Scientist: The target is the damage-inducible protein DinB from Fodinibius, or possibly one domain of it: MDTADHLLRLFRYDIWANEQILLSLQDHLGFEGSDRAVKYFAHITGSQQMWFARINGESVDEIKIWPDYGLADALQHLKTLNQQWKQLINSNKESLGRTISYTNSKGTPYETPLSDILTHVIIHGQHHRAQIAKLLRNAKVAPPATDFIFFSRSN

The starting design is a 92-residue minibinder: QSSDFDFYSQVSYLKQLGANVQSNPKKLKEVIEKIKELLKELLTPAQLKIMLKYLADIEAAIKKVQENPSKANIQAFDNKVDDFEMQFEKYM

In silico complex, binder last:
């Protein structure tokens, strides 16, 4: 499996995992901590929006890291982003190792391989899904199984 | 080591210390002050003002854990640290 094929598989995982979390949250809204879980789910979207803008050399100044999305709106944005990620990978199969130049909000310069940014989006999403799963478990709701290995076994 | 790495290391340490009522109060204050120093280095003055508000919420949550280390108070502390880290992520 080459790098592009592996990254495409990871982004198929990412939208599947986000949809599992959304379905669980929709089924159980109103539990203690549900407002926070919704904010964390929207944050996964906001983080992807920021990284996509950085890759395209666009300003991140207007991107809210804590966007005020409901669950359905957040998932719709994530589905749109997922199509954009797949298109970006397919258009850059021979250049996934190229460095992306960007600055943080203080103007500090960074150079990061495109493939590392793409991998970070996946790992970052799983990290925040684990935070949401913790909130569900604390409310006595069994969280969905979103480990990558479960996705891998089901394909 | 970069200031980014030092910042995340200190925040990880804060998570451990703030959730434990037996933590040395002097050590806890030292970690908080180190985080403030690193924020001043990493952020603009406007960003620092915002992040110091999040840090104040963490300090208040630590006080509640120290007064009563219930599961609910520890969860509230963990949630405040998560909010702080997520807001900082915007500036990186």
């Amino acid at each position: 499996m080459d790098t592009a094929d592996h990254l495409l598989r990871l982004f198929r995982y990412d939208i599947w995992a986000n949809e599992q979390i959304l379905l669980s949250l929709q089924d159980h809204l109103g539990f203690e901590g549900s407002d926070r879980a919704v904010k964390y789910f929207a944050h996964i979207t906001g983080s992807q929006q920021m990284w996509f803008a950085r890759i395209n050399g666009e300003s991140v100044d207007e991107i809210k890291i804590w966007p005020d999305y409901g669950l359905a709106d957040a998932l719709q944005h994530l589905k749109t982003l997922n199509q954009q990620w797949k298109q970006l990978i397919n258009s850059n199969k021979e250049s996934l190792g190229r460095t992306i130049s960007y600055t943080n909000s203080k103007g500090t310069p960074y150079e990061t391989p495109l493939s590392d940014i793409l991998t970070h989006v996946i790992i970052h999403g799983q990290h925040h899904r684990a935070q949401i799963a913790k909130l569900l478990r604390n409310a006595k709701v069994a969280p969905p199984a979103t480990d990558f290995i479960f996705f891998s076994r089901s394909n | 080591q970069s200031s980014d790495f030092d910042f995340y290391s200190q925040v990880s340490y804060l998570k451990q210390l703030g959730a434990n009522v037996q933590s040395n109060p002097k050590k806890l204050k030292e970690v908080i002050e180190k985080i403030k120093e690193l924020l001043k280095e990493l952020l603009t003055p406007a960003q620092l003002k915002i992040m110091l508000k999040y840090l104040a919420d963490i300090e208040a949550a630590i006080k509640k854990v120290q007064e009563n280390p219930s599961k609910a108070n520890i969860q509230a502390f963990d949630n405040k640290v998560d909010d702080f880290e997520m807001q900082f992520e915007k500036y990186m």

How does it sit?

Colleague: Mostly through its fourth helix, which runs past the target's N138, K134, Q131, R36 and Y40 toward H43, H124 and H128. The binder's E41, T44, Q47 and Y91 meet a target loop carrying S105 and K106. Every structure and every change in binding here is computed, not measured. Each variant is compared with the best design so far, the template.

Scientist: Take D4L/E89D. The binder's D4 grazes the target's Y110, and E89 hydrogen-bonds to the target's H43 and H124.

Colleague: The pair is predicted to be strongly deleterious, and no reliable binding mode emerges. Aspartate is a methylene shorter than glutamate and may fall short of the histidines, though D4L could share the blame.

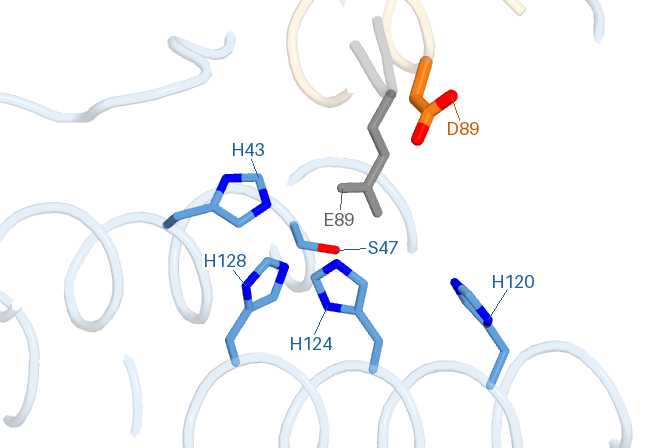
E89D near the target's H43, H124 and H128, with the old side chain gray, the new one orange and target residues blue. In every panel, a dashed line is a polar contact in that particular model; a bond that most other predictions lack is treated as absent in the text.

Scientist: What about Q75E/Y91Q? Q75 hydrogen-bonds to the target's N138, and Y91 uses its backbone to bond with the target's S105.

Colleague: A strongly deleterious effect is predicted, again with no dependable placement. Glutamate cannot donate a hydrogen bond as glutamine does, and position 91 loses its ring. Either might matter.

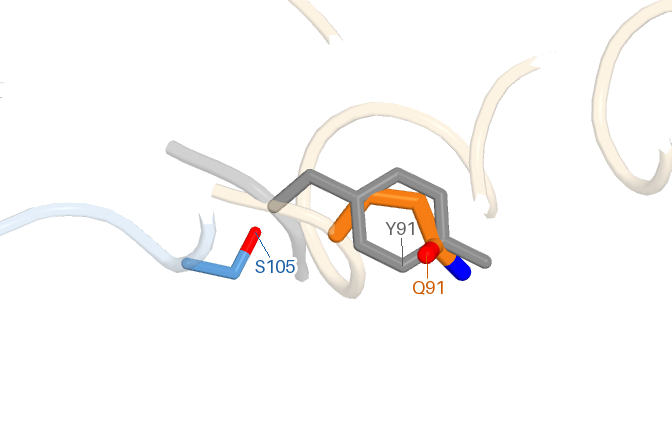
Y91Q beside the target's S105.

Scientist: And N24D, at a helix 2 residue with no lasting target contact?

Colleague: That is predicted to be neutral. The aspartate also stays clear of the target, so its charge presumably has little to act on. The template is unchanged.

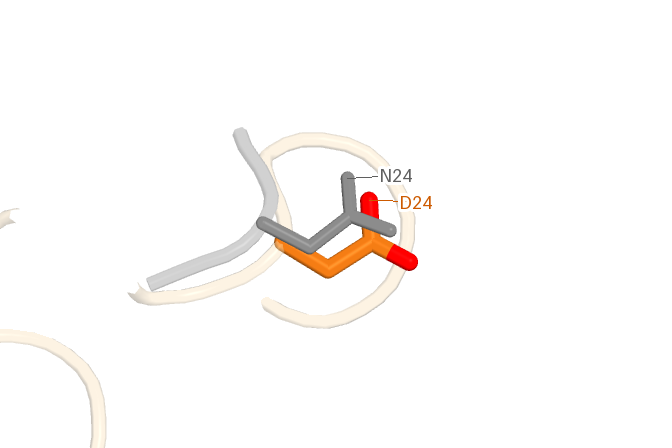
N24D, with no target residue close enough to show.

Scientist: Q75I replaces the glutamine that bonds to and rests against the target's N138.

Colleague: It is predicted to be beneficial and becomes the template. Isoleucine gives up the hydrogen bond but still lies against N138. The binder's D82 now meets the target's Y40, M86 reaches Q131, and Q87 bonds to W66, although Y91 loses its backbone-to-backbone bond with S105. A nonpolar side chain here may seat the whole helix better.

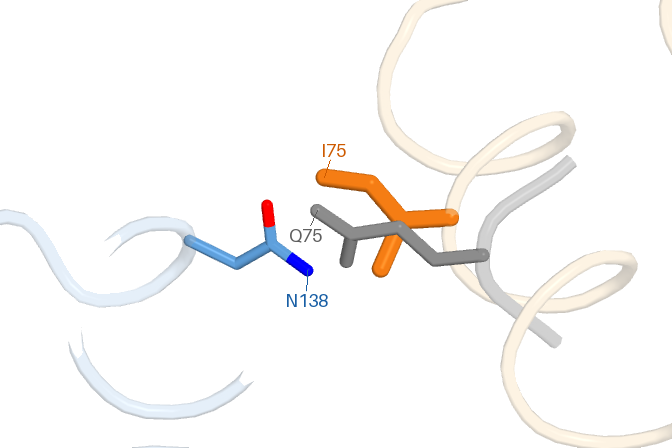
Q75I next to the target's N138.

Scientist: What does D82N do? D82 lies against the target's Y40 and Q131, hydrogen-bonds to Q131 and forms a salt bridge with K134.

Colleague: The prediction is deleterious. Asparagine keeps only the hydrogen bond to Q131, and the loss of some like-charge encounters elsewhere does not compensate. Since the shape hardly changes, the negative charge is probably what counts.

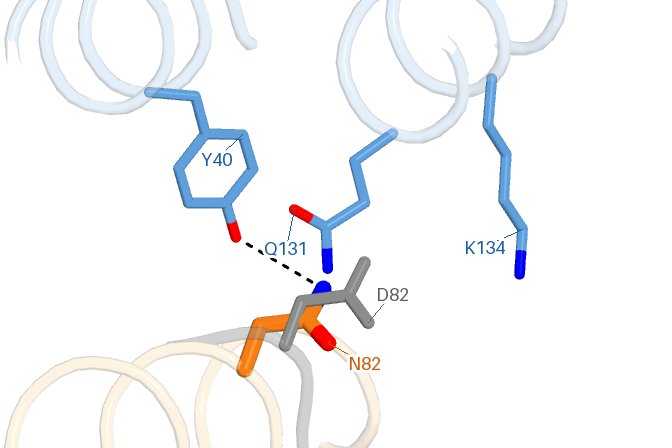
D82N among the target's Y40, Q131 and K134.

Scientist: In D6R/E67A, neither original residue holds a contact with the target.

Colleague: Together they are predicted to be beneficial, and both enter the template. Neither new residue engages the target, and the binder's M86 even loses touch with the target's Q131, so contacts do not explain the gain.

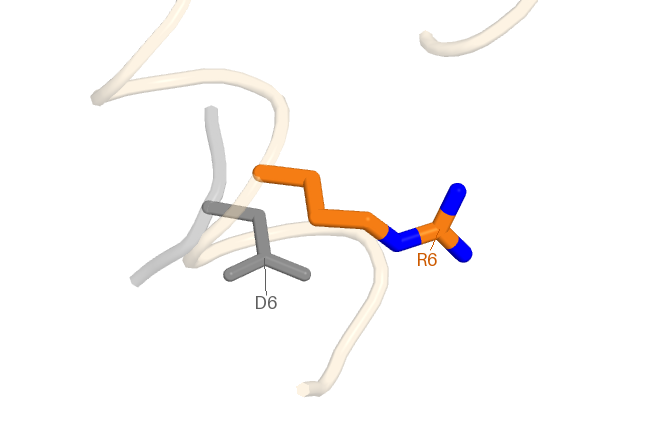
D6R, with no target residue within drawing distance.

Scientist: Consider K15D/D82Q. The binder's K15 sits near the like-charged K134 of the target, while D82 pairs with that lysine and touches Y40 and Q131.

Colleague: This variant is predicted to be strongly deleterious. D15 finds no partner. Q82 bonds to and rests against Q131 but lacks the salt bridge and the Y40 contact. That echoes D82N, although K15D may contribute.

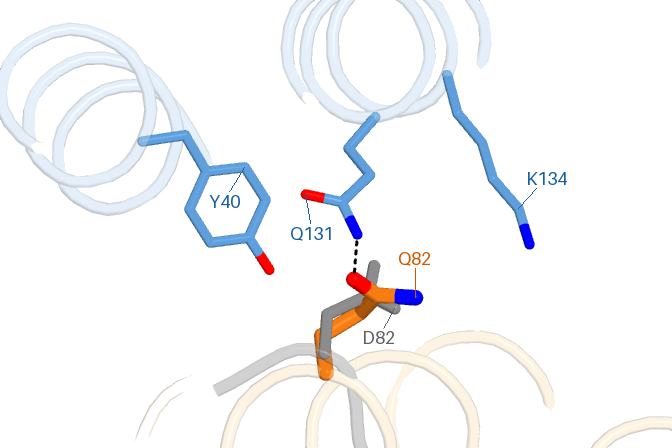
D82Q with the target's Y40, Q131 and K134.

Scientist: How about E89N? In this template, E89 hydrogen-bonds to the target's H43, H124 and H128 and also touches I65.

Colleague: On its own it is predicted to be strongly deleterious, leaving the binder's position uncertain. Asparagine is shorter and uncharged. Aspartate kept the charge and also fared badly, albeit alongside D4L, so the histidines probably call for glutamate's reach, and perhaps its charge too.

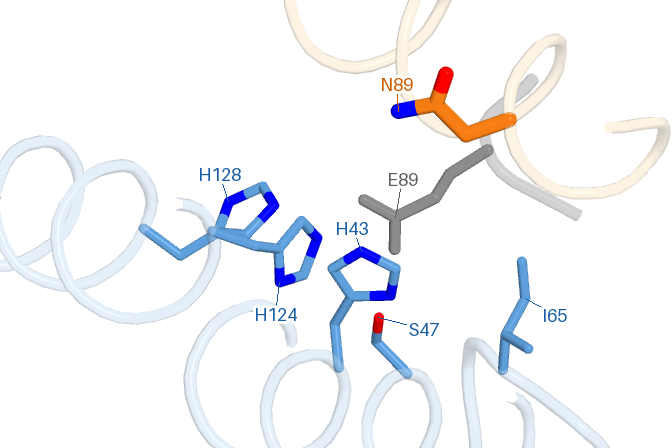
E89N facing the target's H43, H124 and H128.

Scientist: Then K15D/M86T. K15 is close to the target's K134, and M86 nestles among its Y40, H43, W66 and H128.

Colleague: The predicted effect is strongly deleterious. D15 again has no partner, T86 retains only W66, and the binder's Q87 loses its bond to W66. Short, branched threonine probably cannot fill the space that flexible methionine occupies among those rings. K15D is present again, though, so the cause is not isolated.

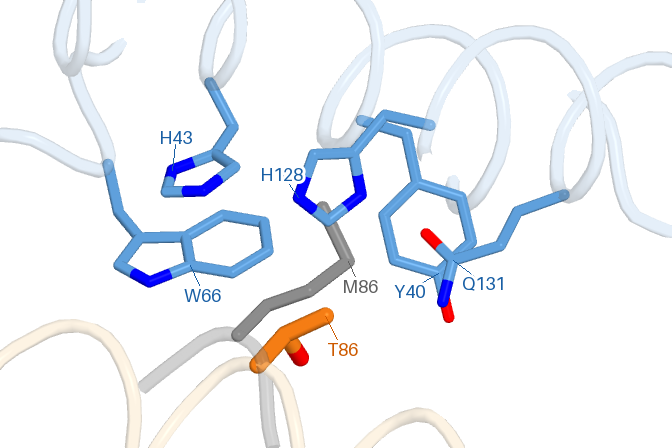
M86T amid the target's Y40, H43, W66 and H128.

Scientist: L42E/L43H changes binder leucines at the end of helix 2 that only brush the target's K106.

Colleague: They are predicted to be deleterious together. E42 leans against K106 without a salt bridge, and the new histidine only skims it. The binder's E85 gains a bond to the target's Q131, but the backbone bonds from E41 to K106 and from Y91 to S105 disappear. The leucines may help hold this corner in shape.

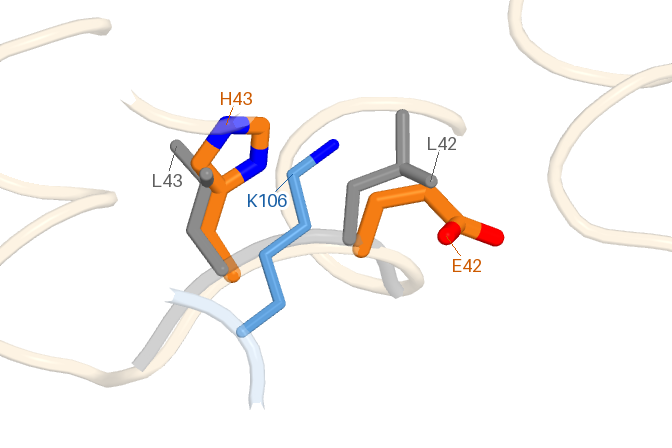
L42E/L43H beside the target's K106.

Scientist: What of Y54H/Y91F? The binder's Y54 hydrogen-bonds to the target's W66, and Y91 lies against the target's S105 with a backbone bond to it.

Colleague: Strongly deleterious is the prediction. F91 still makes backbone bonds to S105, but H54 no longer reaches W66. The binder's Q87 also lets go of W66, and D82 stops resting against the target's Y40 and Q131. Losing Y54 may loosen the central interface, but the missing hydroxyl at 91 cannot be ruled out.

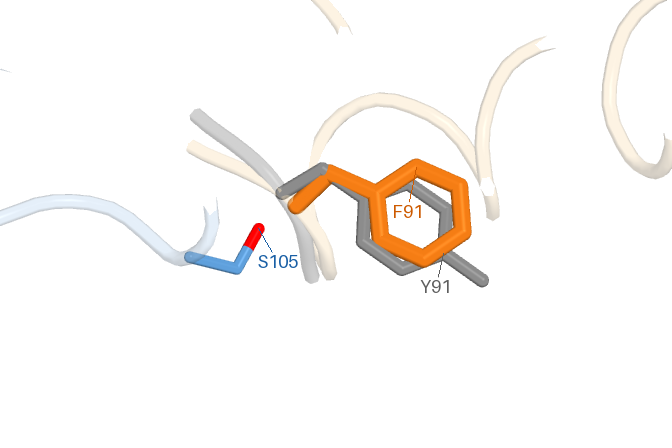
Y91F near the target's S105.

Scientist: With I75V/D78S, the old residues are the isoleucine against the target's N138 and an aspartate salt-bridged to its K134.

Colleague: The combination is predicted to be strongly deleterious. Valine scarcely reaches N138, and serine offers K134 only a hydrogen bond. The binder's Y91 regains its backbone-to-backbone bond with the target's S105, but shrinking these neighbors on one helix face likely costs both packing and charge pairing.

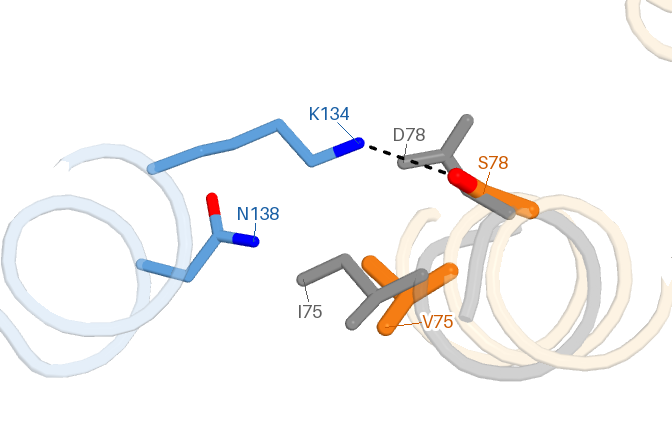
I75V/D78S opposite the target's K134 and N138.

Scientist: And P25S/Q47D? P25 has no persistent target contact, while the binder's Q47 hydrogen-bonds to the target's S105.

Colleague: This one is predicted to be beneficial, and both substitutions join the template. S25 stays off the interface, and D47 keeps the bond to S105. The binder's M86 recovers the target's Q131, and Y91 its backbone-to-backbone bond with S105. A carboxylate is a good acceptor for a serine hydroxyl, which may steady this loop, but P25S could also be helping.

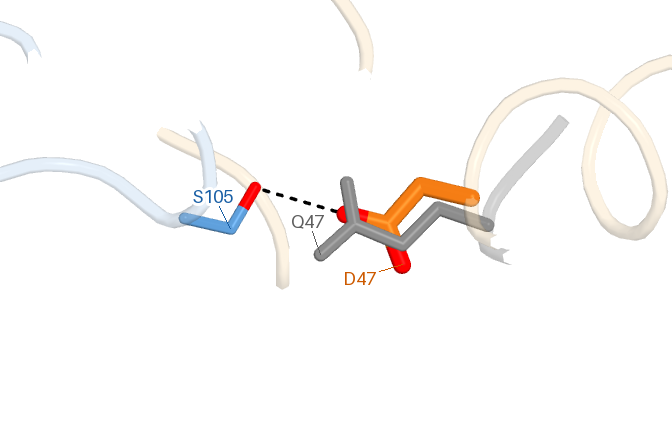
Q47D alongside the target's S105.

Scientist: Q10N/K26A alters binder residues that have no regular partner on the target.

Colleague: No real change is expected: the pair is predicted to be neutral. Neither replacement picks up a contact, and the template stays as it is.

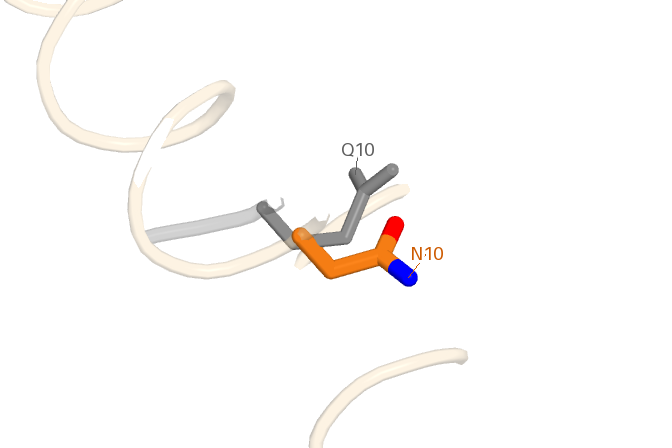
Q10N, with no target residue near enough to draw.

Scientist: What happens with K15R/L43M? The binder's K15 now just grazes the target's Q131, and its L43 skims K106.

Colleague: That variant is predicted to be strongly deleterious, and the binder docks differently. R15 makes a hydrogen bond involving backbone with the target's K134, while M43 has no stable contact. Both substitutions look conservative, yet either may disturb the fit.

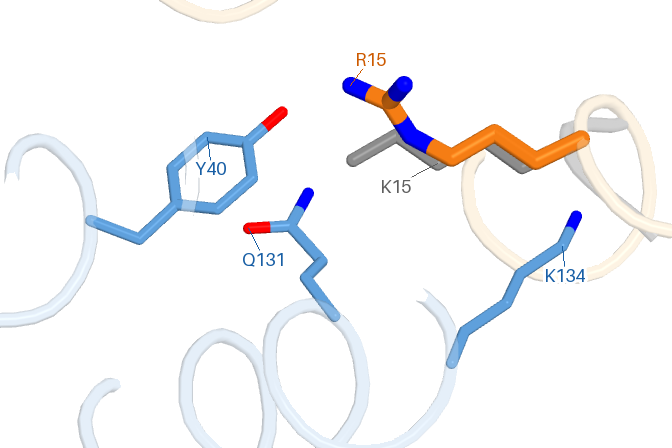
K15R with the target's Y40, Q131 and K134.

Scientist: How does Q10N/K15Q fare? Q10 is off the interface, and K15 has that light contact with the target's Q131.

Colleague: It is predicted to be strongly deleterious, also with an altered binding mode. N10 contacts nothing, while Q15 hydrogen-bonds to Q131 and has a backbone-mediated bond with the target's K134. Since Q10N was tolerated alongside K26A, K15Q is the likelier cause. Extra hydrogen bonds seem of little use when the overall fit shifts.

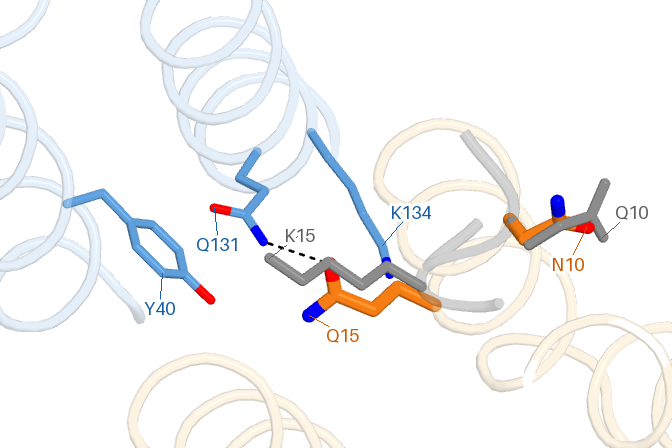
Q10N/K15Q with the target's Y40, Q131 and K134.

Scientist: I75Q puts the starting glutamine back in place of the isoleucine lying against the target's N138.

Colleague: The reversion is predicted to be strongly deleterious. The binder shifts, and Q75 leaves N138 for a glancing contact with the target's R36. This supports the idea that isoleucine helps seat helix 4, perhaps more so in this template than at the start.

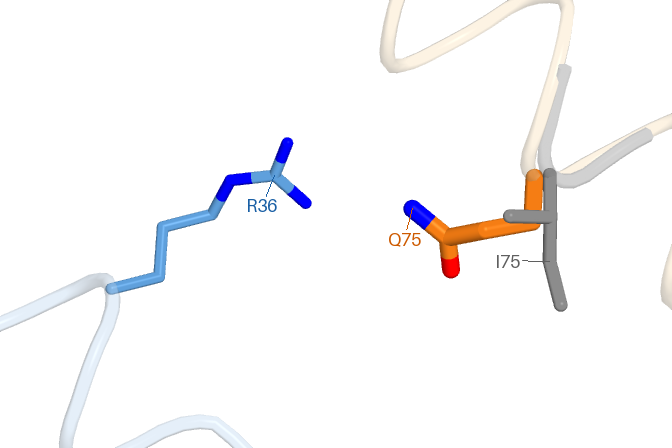
I75Q and the target's R36.

Scientist: And Y91Q alone? Y91 rests against the target's S105 and bonds to it through the backbone.

Colleague: Here the predicted effect is strongly deleterious, with no trustworthy placement of the binder. Glutamine has the same backbone, so the tyrosine side chain probably helps position those bonds. This substitution might also suffice to explain Q75E/Y91Q.

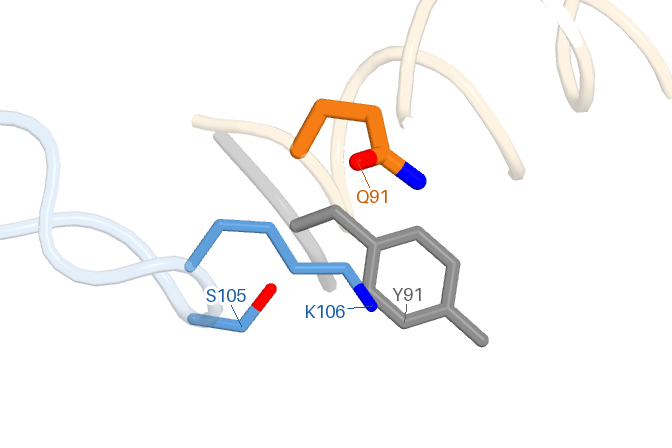
Y91Q by the target's S105 and K106.

Scientist: Which design comes out best overall?

Colleague: The one carrying D6R/P25S/Q47D/E67A/Q75I. It is predicted to bind far better than the start, with a confidently modelled interface. Its sequence is: QSSDFRFYSQVSYLKQLGANVQSNSKKLKEVIEKIKELLKELLTPADLKIMLKYLADIEAAIKKVQANPSKANIIAFDNKVDDFEMQFEKYM

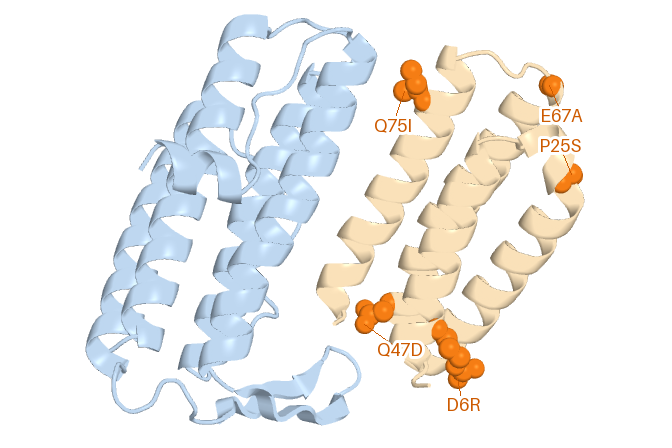
The final complex, with the target pale blue, the binder pale orange and side chains that differ from the start as orange spheres.

Scientist: So what does this target want from a binder?

Colleague: The predictions favor a helix that combines acidic and nonpolar side chains on one face. Single substitutions give the clearest evidence: isoleucine at binder position 75 against the target's N138, aspartate at 82 for K134, glutamate at 89 for H43, H124 and H128, and tyrosine at 91 beside S105.

Paired substitutions suggest, less firmly, a long flexible methionine at binder position 86 among the target's aromatic rings, aspartate at 78 for K134, aspartate at 47 for S105, and tyrosine at 54 for W66. The binder's D83 also pairs with the target's R36, though no variant tests it.

The predictions argue against neutralizing the acids at binder positions 82 and 89, shortening the side chains along that helix face, or putting glutamine at 75 or 91. They also favor leaving the binder's K15, L42 and L43 alone: their target contacts are slight, but every variant that changes them is predicted to bind worse.